Mutating a helical minibinder against a jacalin-type lectin domain

The target was a jacalin-type lectin domain-containing protein from the Chytriomycetaceae, a family of chytrid fungi. The sequence used may represent a single domain of the protein.

Target sequence: MQGLHEAQVLSIVHGPTGSGGSPFDDLSAVPGGRTIEYIHRITGSSGLFWNTHALSLQFFYILDNGSEWTPGPRGDPANLQHAQLFDLTFHPTDDIASATVWNAYSHEIGRIVSGIEFHYTNKTRPGFKGKTVVGTVSPEFAANIVLPGRVVCSKGRAGMVLDGLQFYHLAGNCV

The binder was a 69-residue chain of two helices joined by a loop.

Starting design: MSESERELLKLLKMYIESYTSSLEGQAKMIEFMIEHDPENIERIREAIEDFIESVEEFIEILEEFKERL

This is the structural model for those sequences.
């Protein structure tokens, strides 16, 4: 619960975690005494690893004191063939309303993350609905994470590439 | 119905949609692994364990809603 509103958060972490790579948990890694306000920026690369669509990426968060913080990269872009860089920035008034994590399979490394689809709204533009995708999306391998409230930060597993990805969500008081 | 009951049912619908979609995706991945890489038993077993864990989480959430309704 550290890093989120203490009394009002229902954190829901769904989807496959896999066994590849090493675990990470951005909520647990937040600098002492600070909380994450929102995901500000996501940078990374999508490409092929053992002929399988894969990602490397890095989340940048805005903390409660206004500073930008990153727990560092997950995966290494040097491992990706035909890498395409991405640099996704959310406006401070954006709200990530849901995220979908897409997976791929490689014989050599098993199940890995191939793409992420974000759906977002904007507080200053009523009715606006945005969608953005990094990596490769396939309906056959969807790990859908449909969340009430704002997506706040991530956890998962990573090594040479991003192996698994989940999100913490701000669910409000209805539960 | 009350406003709190309406919100609880809306949340339940969201959880059901999320978990059924996730379980469907995991099942398709396991099927794919069996069809195209049956020799990789260790990876198939890992995927089954993940699937079981997700089912157990879904059951726990449904039980909680059942008690609250």
């Amino acid at each position: 619960m550290q890093g989120l509103h203490e009394a009002q958060v229902l954190s829901i972490v769904h989807g496959p975690t896999g066994s590849g790579g090493s675990p990470f948990d951005d909520l647990s890694a937040v600098p002492g005494g600070r909380t994450i306000e929102y995901i500000h920026r996501i940078t990374g690369s999508s490409g092929l690893f053992w002929n399988t669509h894969a990602l490397s990426l890095q989340f940048f968060y805005i903390l409660d004191n206004g500073s930008e913080w990153t727990p560092g990269p997950r995966g290494d872009p040097a491992n990706l063939q035909h890498a395409q860089l991405f640099d996704l920035t959310f406006h401070p008034t954006d709200d990530i309303a849901s995220a979908t994590v897409w997976n791929a399979y490689s014989h050599e490394i098993g199940r890995i993350v191939s793409g992420i689809e974000f759906h977002y709204t904007n507080k200053t533009r009523p009715g606006f609905k945005g969608k953005t995708v990094v990596g490769t999306v396939s309906p056959e391998f969807a790990a859908n994470i449909v969340l009430p409230g704002r997506v706040v930060c991530s956890k998962g597993r990573a090594g040479m590439v991003l192996d698994g990805l989940q999100f913490y969500h701000l669910a409000g008081n209805c539960v | 119905m009350s406003e709190s009951e309406r919100e609880l049912l809306k949340l339940l619908k969201m959880y059901i949609e999320s978990y059924t979609s996730s379980l469907e995706g995991q099942a398709k991945m396991i099927e794919f692994m069996i069809e195209h890489d049956p020799e990789n038993i260790e990876r198939i077993r890992e995927a089954i364990e993940d699937f079981i864990e997700s089912v157990e989480e879904f059951i726990e959430i449904l039980e909680e809603f059942k008690e609250r309704l």

The site on the target spanned several strands and their neighboring loops. It included the aromatic and basic side chains of Y105, H107 and R111, a stretch from E140 to P148, a segment around P16, and the C-terminal tail around C174. All structures and all gains or losses in binding described here came from computation, and none was checked by experiment. Each trial mutated the running best, initially the starting design, and was judged against it.

Trial 1. M33N was predicted to weaken binding greatly. In the binder's first helix, M33 had rested against the ring of target Y105, whereas the asparagine variant could not be placed on the target with confidence. A short, polar amide was probably a poor substitute for a flexible, nonpolar side chain beside an aromatic ring. The starting design was retained.

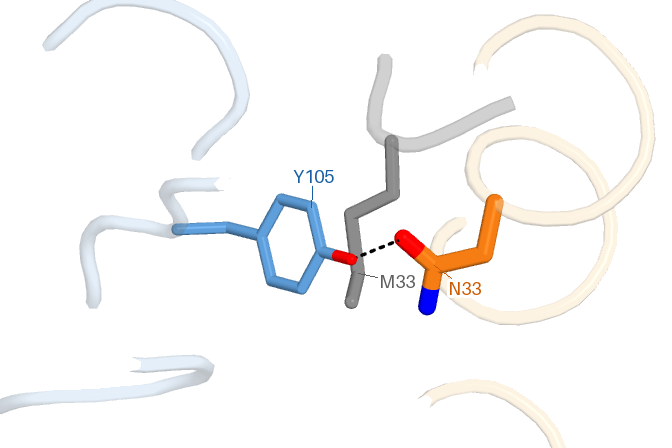
M33N beside target Y105, with the old side chain in gray, the new one in orange and target residues in blue. In every panel, a dashed line is a polar contact in that particular model; the discussion ignores those that don't recur across predictions.

Trial 2. S18V+G25M+K28Y+D50T was computed to be highly unfavorable, and was dropped. In the first helix, S18 had hydrogen-bonded to the backbone of target V146, G25 had grazed target E140 and A142, and K28 had leaned on target E140. In the second, D50 had formed a salt bridge with target R111. The variant had no reliable bound structure. It removed a hydroxyl and a negative charge while adding bulk where glycine had been, and any of these changes could have been responsible.

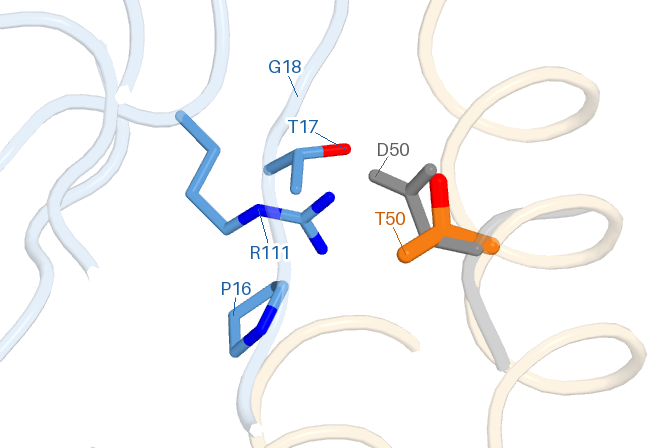
D50T, with the variant superimposed on the earlier design's pose, near target P16, T17, G18 and R111.

Trial 3. A47E was predicted to strengthen binding. Alanine at this second-helix position had hardly reached target R111, but the longer, negatively charged glutamate formed a salt bridge with it, the likely source of the gain. Nearby, binder R43 picked up hydrogen bonds to target Y105 and the H107 backbone as binder N40 gave them up, and binder M29 lost contact with target N103. This variant became the running best.

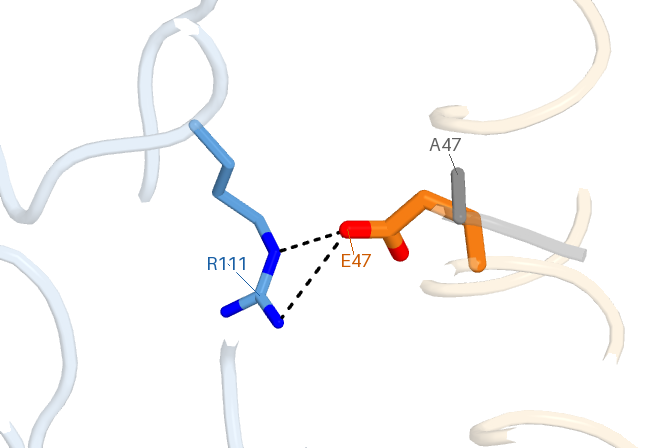
A47E and target R111.

Trial 4. For D37N+E47Y+E57R+R68K, the predicted effect was strongly negative. D37, in the binder's loop, had hydrogen-bonded to target Y105 and lain against target H107. Along the second helix, E47 had paired with target R111, E57 had brushed target H14, and R68 had touched target C174. No dependable placement emerged for the variant. Tyrosine could not supply the salt bridge at position 47, a plausible cause, although the other mutations may have contributed. None was kept.

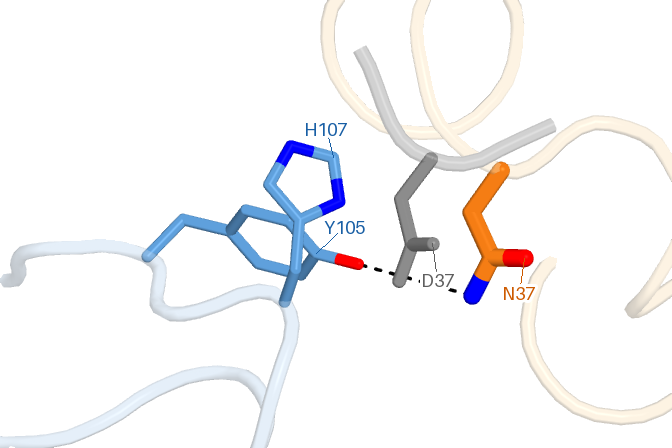
D37N with target Y105 and H107.

Trial 5. Q26E left predicted binding essentially unchanged. Glutamine and glutamate, which are nearly identical in shape, both lay against target P16 from the first helix. Proline offers a nonpolar ring and no charge, so the contact was apparently indifferent to the exchange of an amide for a carboxylate. The running best kept Q26.

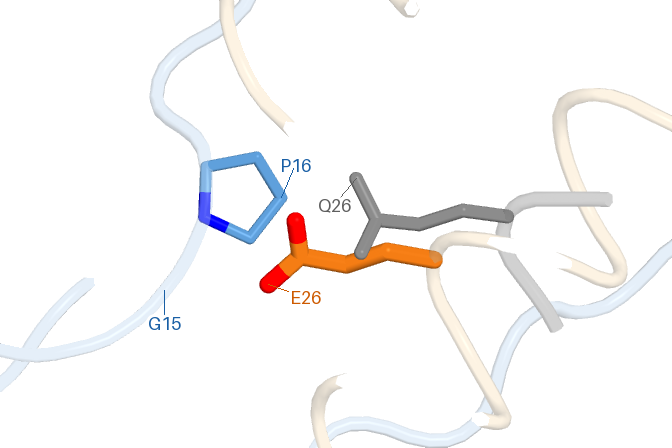
Q26E near target G15 and P16.

Trial 6. E47R was predicted to diminish binding sharply. The mutation replaced the acidic partner of target R111 with another positive charge, and the model no longer settled on a credible complex. Loss of the salt bridge, compounded by repulsion between the arginines, was the natural inference. With trial 3, this single mutation ordered the choices at binder position 47 as glutamate, then alanine, then arginine. E47 stayed.

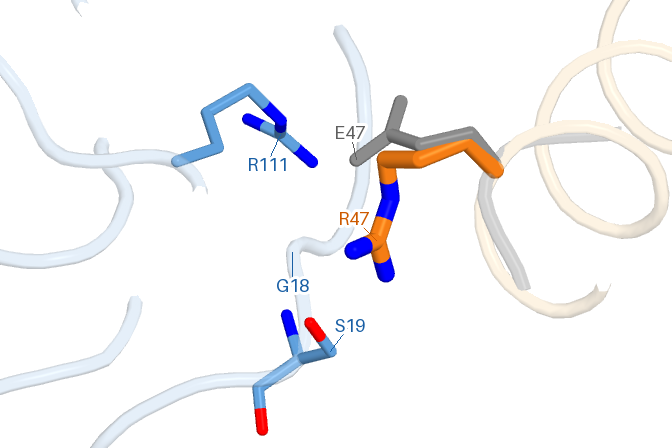
E47R, with the variant overlaid on the earlier design's pose, near target G18, S19 and R111.

Trial 7. Q26N+E47R+D50E was computed to be very unfavorable. A bound structure was available this time, and it placed binder R47 close to the like charge of target R111. Binder E50 formed a salt bridge with that arginine and hydrogen-bonded to target T17, whose backbone also engaged R47. The shorter N26 lost contact with target P16, and binder R43 let go of target Y105. The new polar contacts evidently did not offset the losses and the probable repulsion, and the set was discarded.

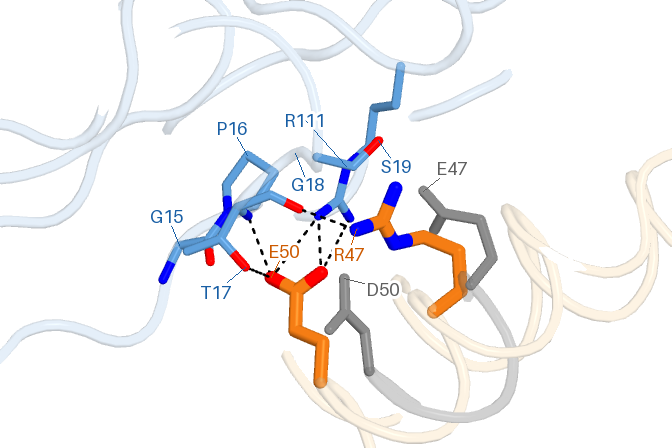
D50E and E47R among target G15, P16, T17, G18, S19 and R111.

Trial 8. The predicted effect of R43H was positive. Near the start of the second helix, R43 had hydrogen-bonded to target Y105 and to the backbone of target S106 and H107. Histidine gave up those backbone bonds, kept the bond to the tyrosine, and added H107 and I109 to the target surface it covered. Binder M29 also made contact with target A104. A compact ring may have fitted this spot better than a long, charged chain, and H43 was carried forward.

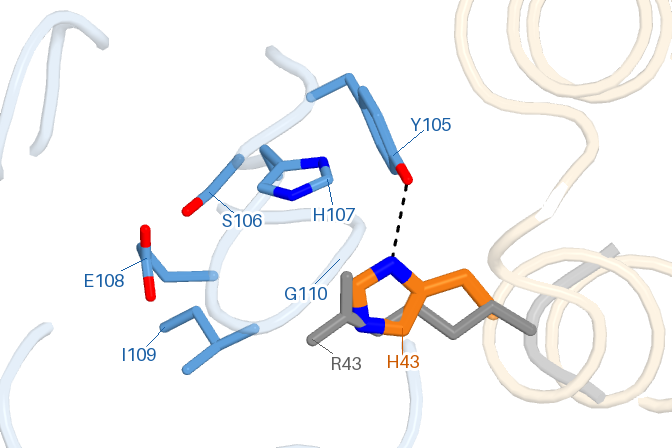
R43H beside target Y105, S106, H107, E108, I109 and G110.

Trial 9. S22I+G25S+M33I, all in the first helix, was predicted to boost binding. S22 had touched target I145, whereas the larger isoleucine lay across target H14, G15 and P16. S25 hydrogen-bonded to target R111 through both backbone and side chain, and met target A143. I33 preserved the contact with target Y105, consistent with the nonpolar preference inferred in trial 1. Elsewhere, binder Y15 gained a hydrogen bond to target H169, and binder H43 traded its bond to target Y105 for bonds to the H107 and G110 backbone. The mutations entered the running best together, their individual shares unresolved.

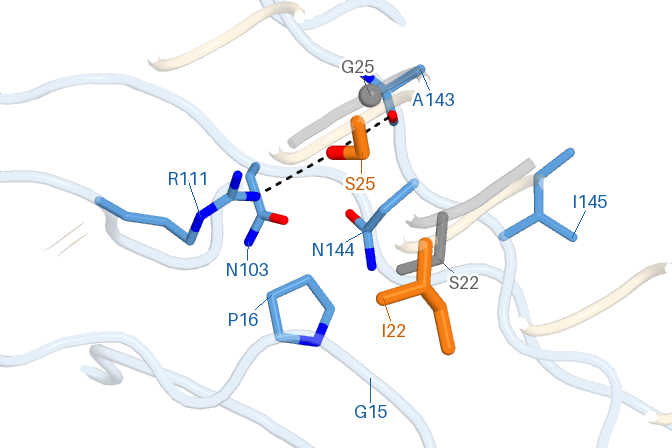
S22I and G25S with target G15, P16, N103, R111, A143, N144 and I145.

Trial 10. F65Y was computed to be about neutral. Near the end of the second helix, neither ring held a persistent contact with the target, so the added hydroxyl apparently found no useful partner. Binder I22 slipped away from target H14 at no evident cost. The mutation was not adopted.

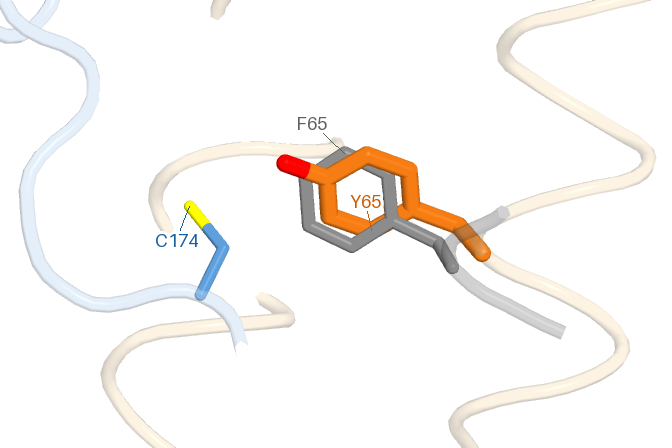
F65Y near target C174.

Trial 11. Y19F was predicted to weaken binding severely. Y19, in the first helix, had lain against target H14, and removing its hydroxyl left the binder's position on the target uncertain. No hydrogen bond to the target had been seen for that hydroxyl, so the contacts did not explain the size of the loss. The tyrosine was retained.

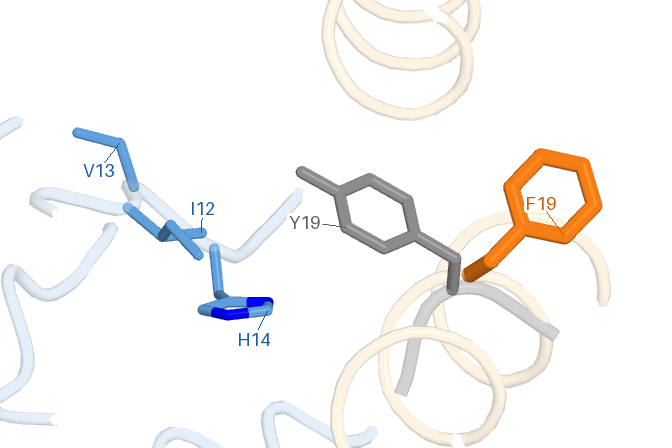
Y19F, with the variant placed on the earlier design's pose, near target I12, V13 and H14.

Trial 12. L11E+Q26E+F32H+N40K was computed to be favorable. In the first helix, L11 had touched target A171, while glutamate lay along target P148 and G172 and hydrogen-bonded to the N173 backbone. E26 loosened the contact with target P16, and H32 kept the phenylalanine's place against target Y105 and F141. In the loop, K40 bonded to the backbone of target H107, as asparagine had, and also rested against that residue. Binder Y15 reached target P148, and binder H43 switched from the target's H107 backbone back to Y105. Q26E had been neutral alone, which suggested that the gain lay among the other mutations. The whole set was kept.

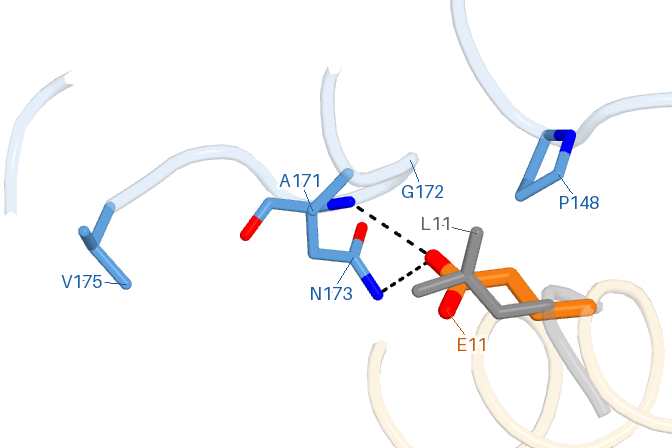
L11E with target P148, A171, G172, N173 and V175.

Trial 13. S4R+E64L was predicted to strengthen binding. Position 4, early in the first helix, made no lasting target contact as either serine or arginine. Late in the second helix, E64 had been out of contact too, and leucine only skimmed target C174 and V175. The clearer changes were indirect: binder L8 and E11 settled against target N173, and binder Y15 moved its hydrogen bond from target H169 to the V175 backbone. A better-seated target tail may have accounted for the gain, though neither mutation could be credited alone. Both joined the running best.

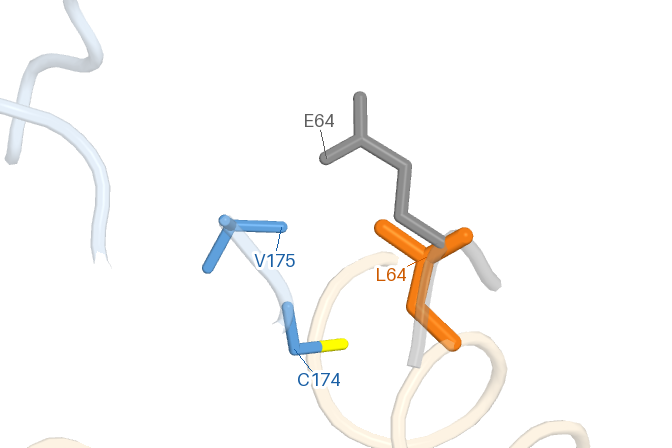
E64L near target C174 and V175.

Trial 14. E7F+E17Q+D37F+F65M was predicted to diminish binding. In the first helix, F7 gained contact with target G172, but Q17 drew back from target V146. In the loop, F37 lay against target Y105 and H107 but could not reproduce the aspartate's hydrogen bonds to them. M65 lost the contact with target C174 that F65 had by then acquired. Binder Y15 and Y19 made new contacts around target V13, while binder L8 and E11 lost contacts with the tail. The added aromatic surface seemingly failed to repay these losses, and the mutations were set aside.

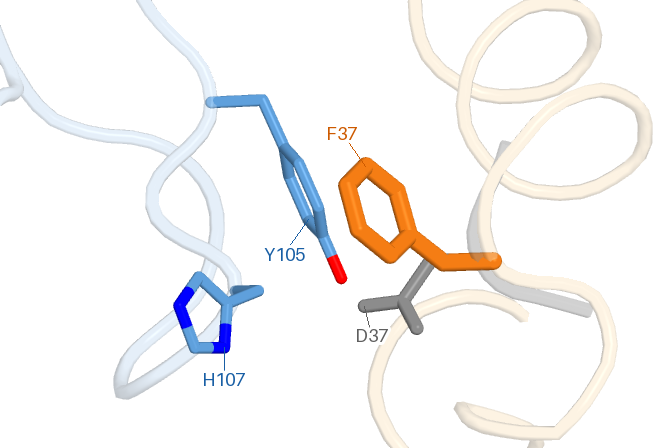
D37F beside target Y105 and H107.

Trial 15. For M14I+E17P+L64A, the predicted effect was negative. I14 kept the methionine's contacts with target V146 and P148 and added L147, and A64 remained as marginal to the interface as the leucine. P17 lost the glutamate's contact with target V146, and binder Y15 left target V13. New bonds from binder E11 and D50 to the target backbone did not compensate. Proline lacks the amide hydrogen needed in mid-helix, so strain in the first helix was a reasonable but untested explanation. The running best was unchanged.

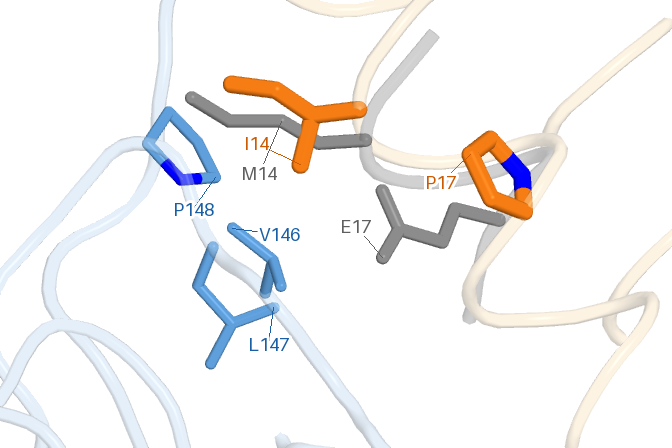
M14I and E17P with target V146, L147 and P148.

Trial 16. Y15I was computed to be unfavorable. From the first helix, the tyrosine had spanned target V13, P148 and V175 and hydrogen-bonded to the V175 backbone. Isoleucine, shorter and without a hydroxyl, reached only target H14 and P148. Binder E11 also loosened from target N173 and binder E17 from target V146, and a new salt bridge between binder E26 and target R111 did not make up the difference. The tyrosine probably helped to hold the target's tail, and it was kept.

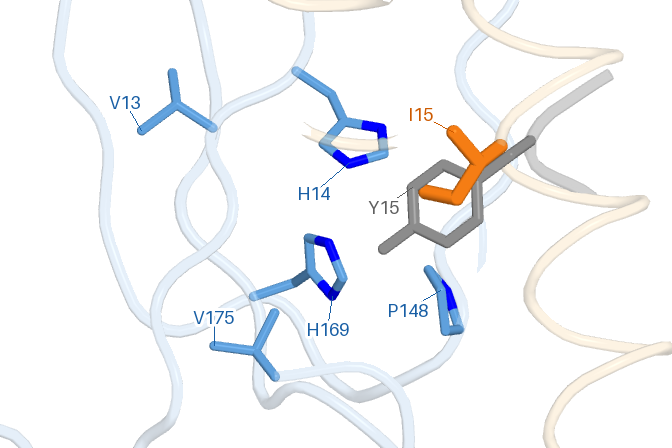
Y15I with target V13, H14, P148, H169 and V175.

The overall best was the design from trial 13, which carried S4R+L11E+S22I+G25S+Q26E+F32H+M33I+N40K+R43H+A47E+E64L. It was predicted to bind far better than the starting design, and its interface was modelled with confidence.

Final design: MSERERELLKELKMYIESYTSILESEAKMIEHIIEHDPEKIEHIREEIEDFIESVEEFIEILELFKERL

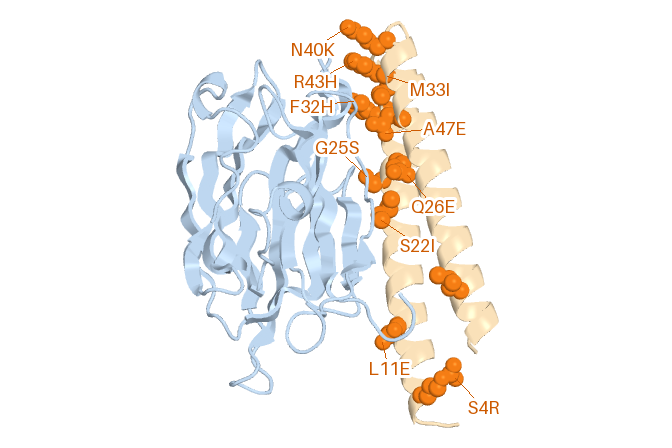
The whole final complex, with the target in pale blue, the binder in pale orange and the side chains that differ from the start as orange spheres.

The predictions favored a binder that met target R111 with glutamate at position 47, and a small hydrogen-bonding serine at position 25 was compatible with that arrangement. Around target Y105, H107 and F141, they favored a nonpolar side chain at binder position 33 and histidine at 43, in a design that also offered M29 and H32 for packing and D37 and K40 for hydrogen bonds.

At the other end of the site, tyrosine was preferred at binder positions 15 and 19, both lying against target V13, with Y15 also reaching the tail. Binder E11, F65 and R68 contacted that tail as well, M14, E17 and S18 lined target V146, and I22 covered target G15 and P16, although these roles were not tested singly. Position 26 accepted either glutamine or glutamate, and position 65 either phenylalanine or tyrosine.

The clearest things to avoid, each tested alone, were arginine at binder position 47, asparagine at 33, phenylalanine at 19 and isoleucine at 15. With less certainty, because they came in combinations, the predictions also argued against proline within the first helix and against stripping the hydrogen-bonding groups from binder S18 and D37.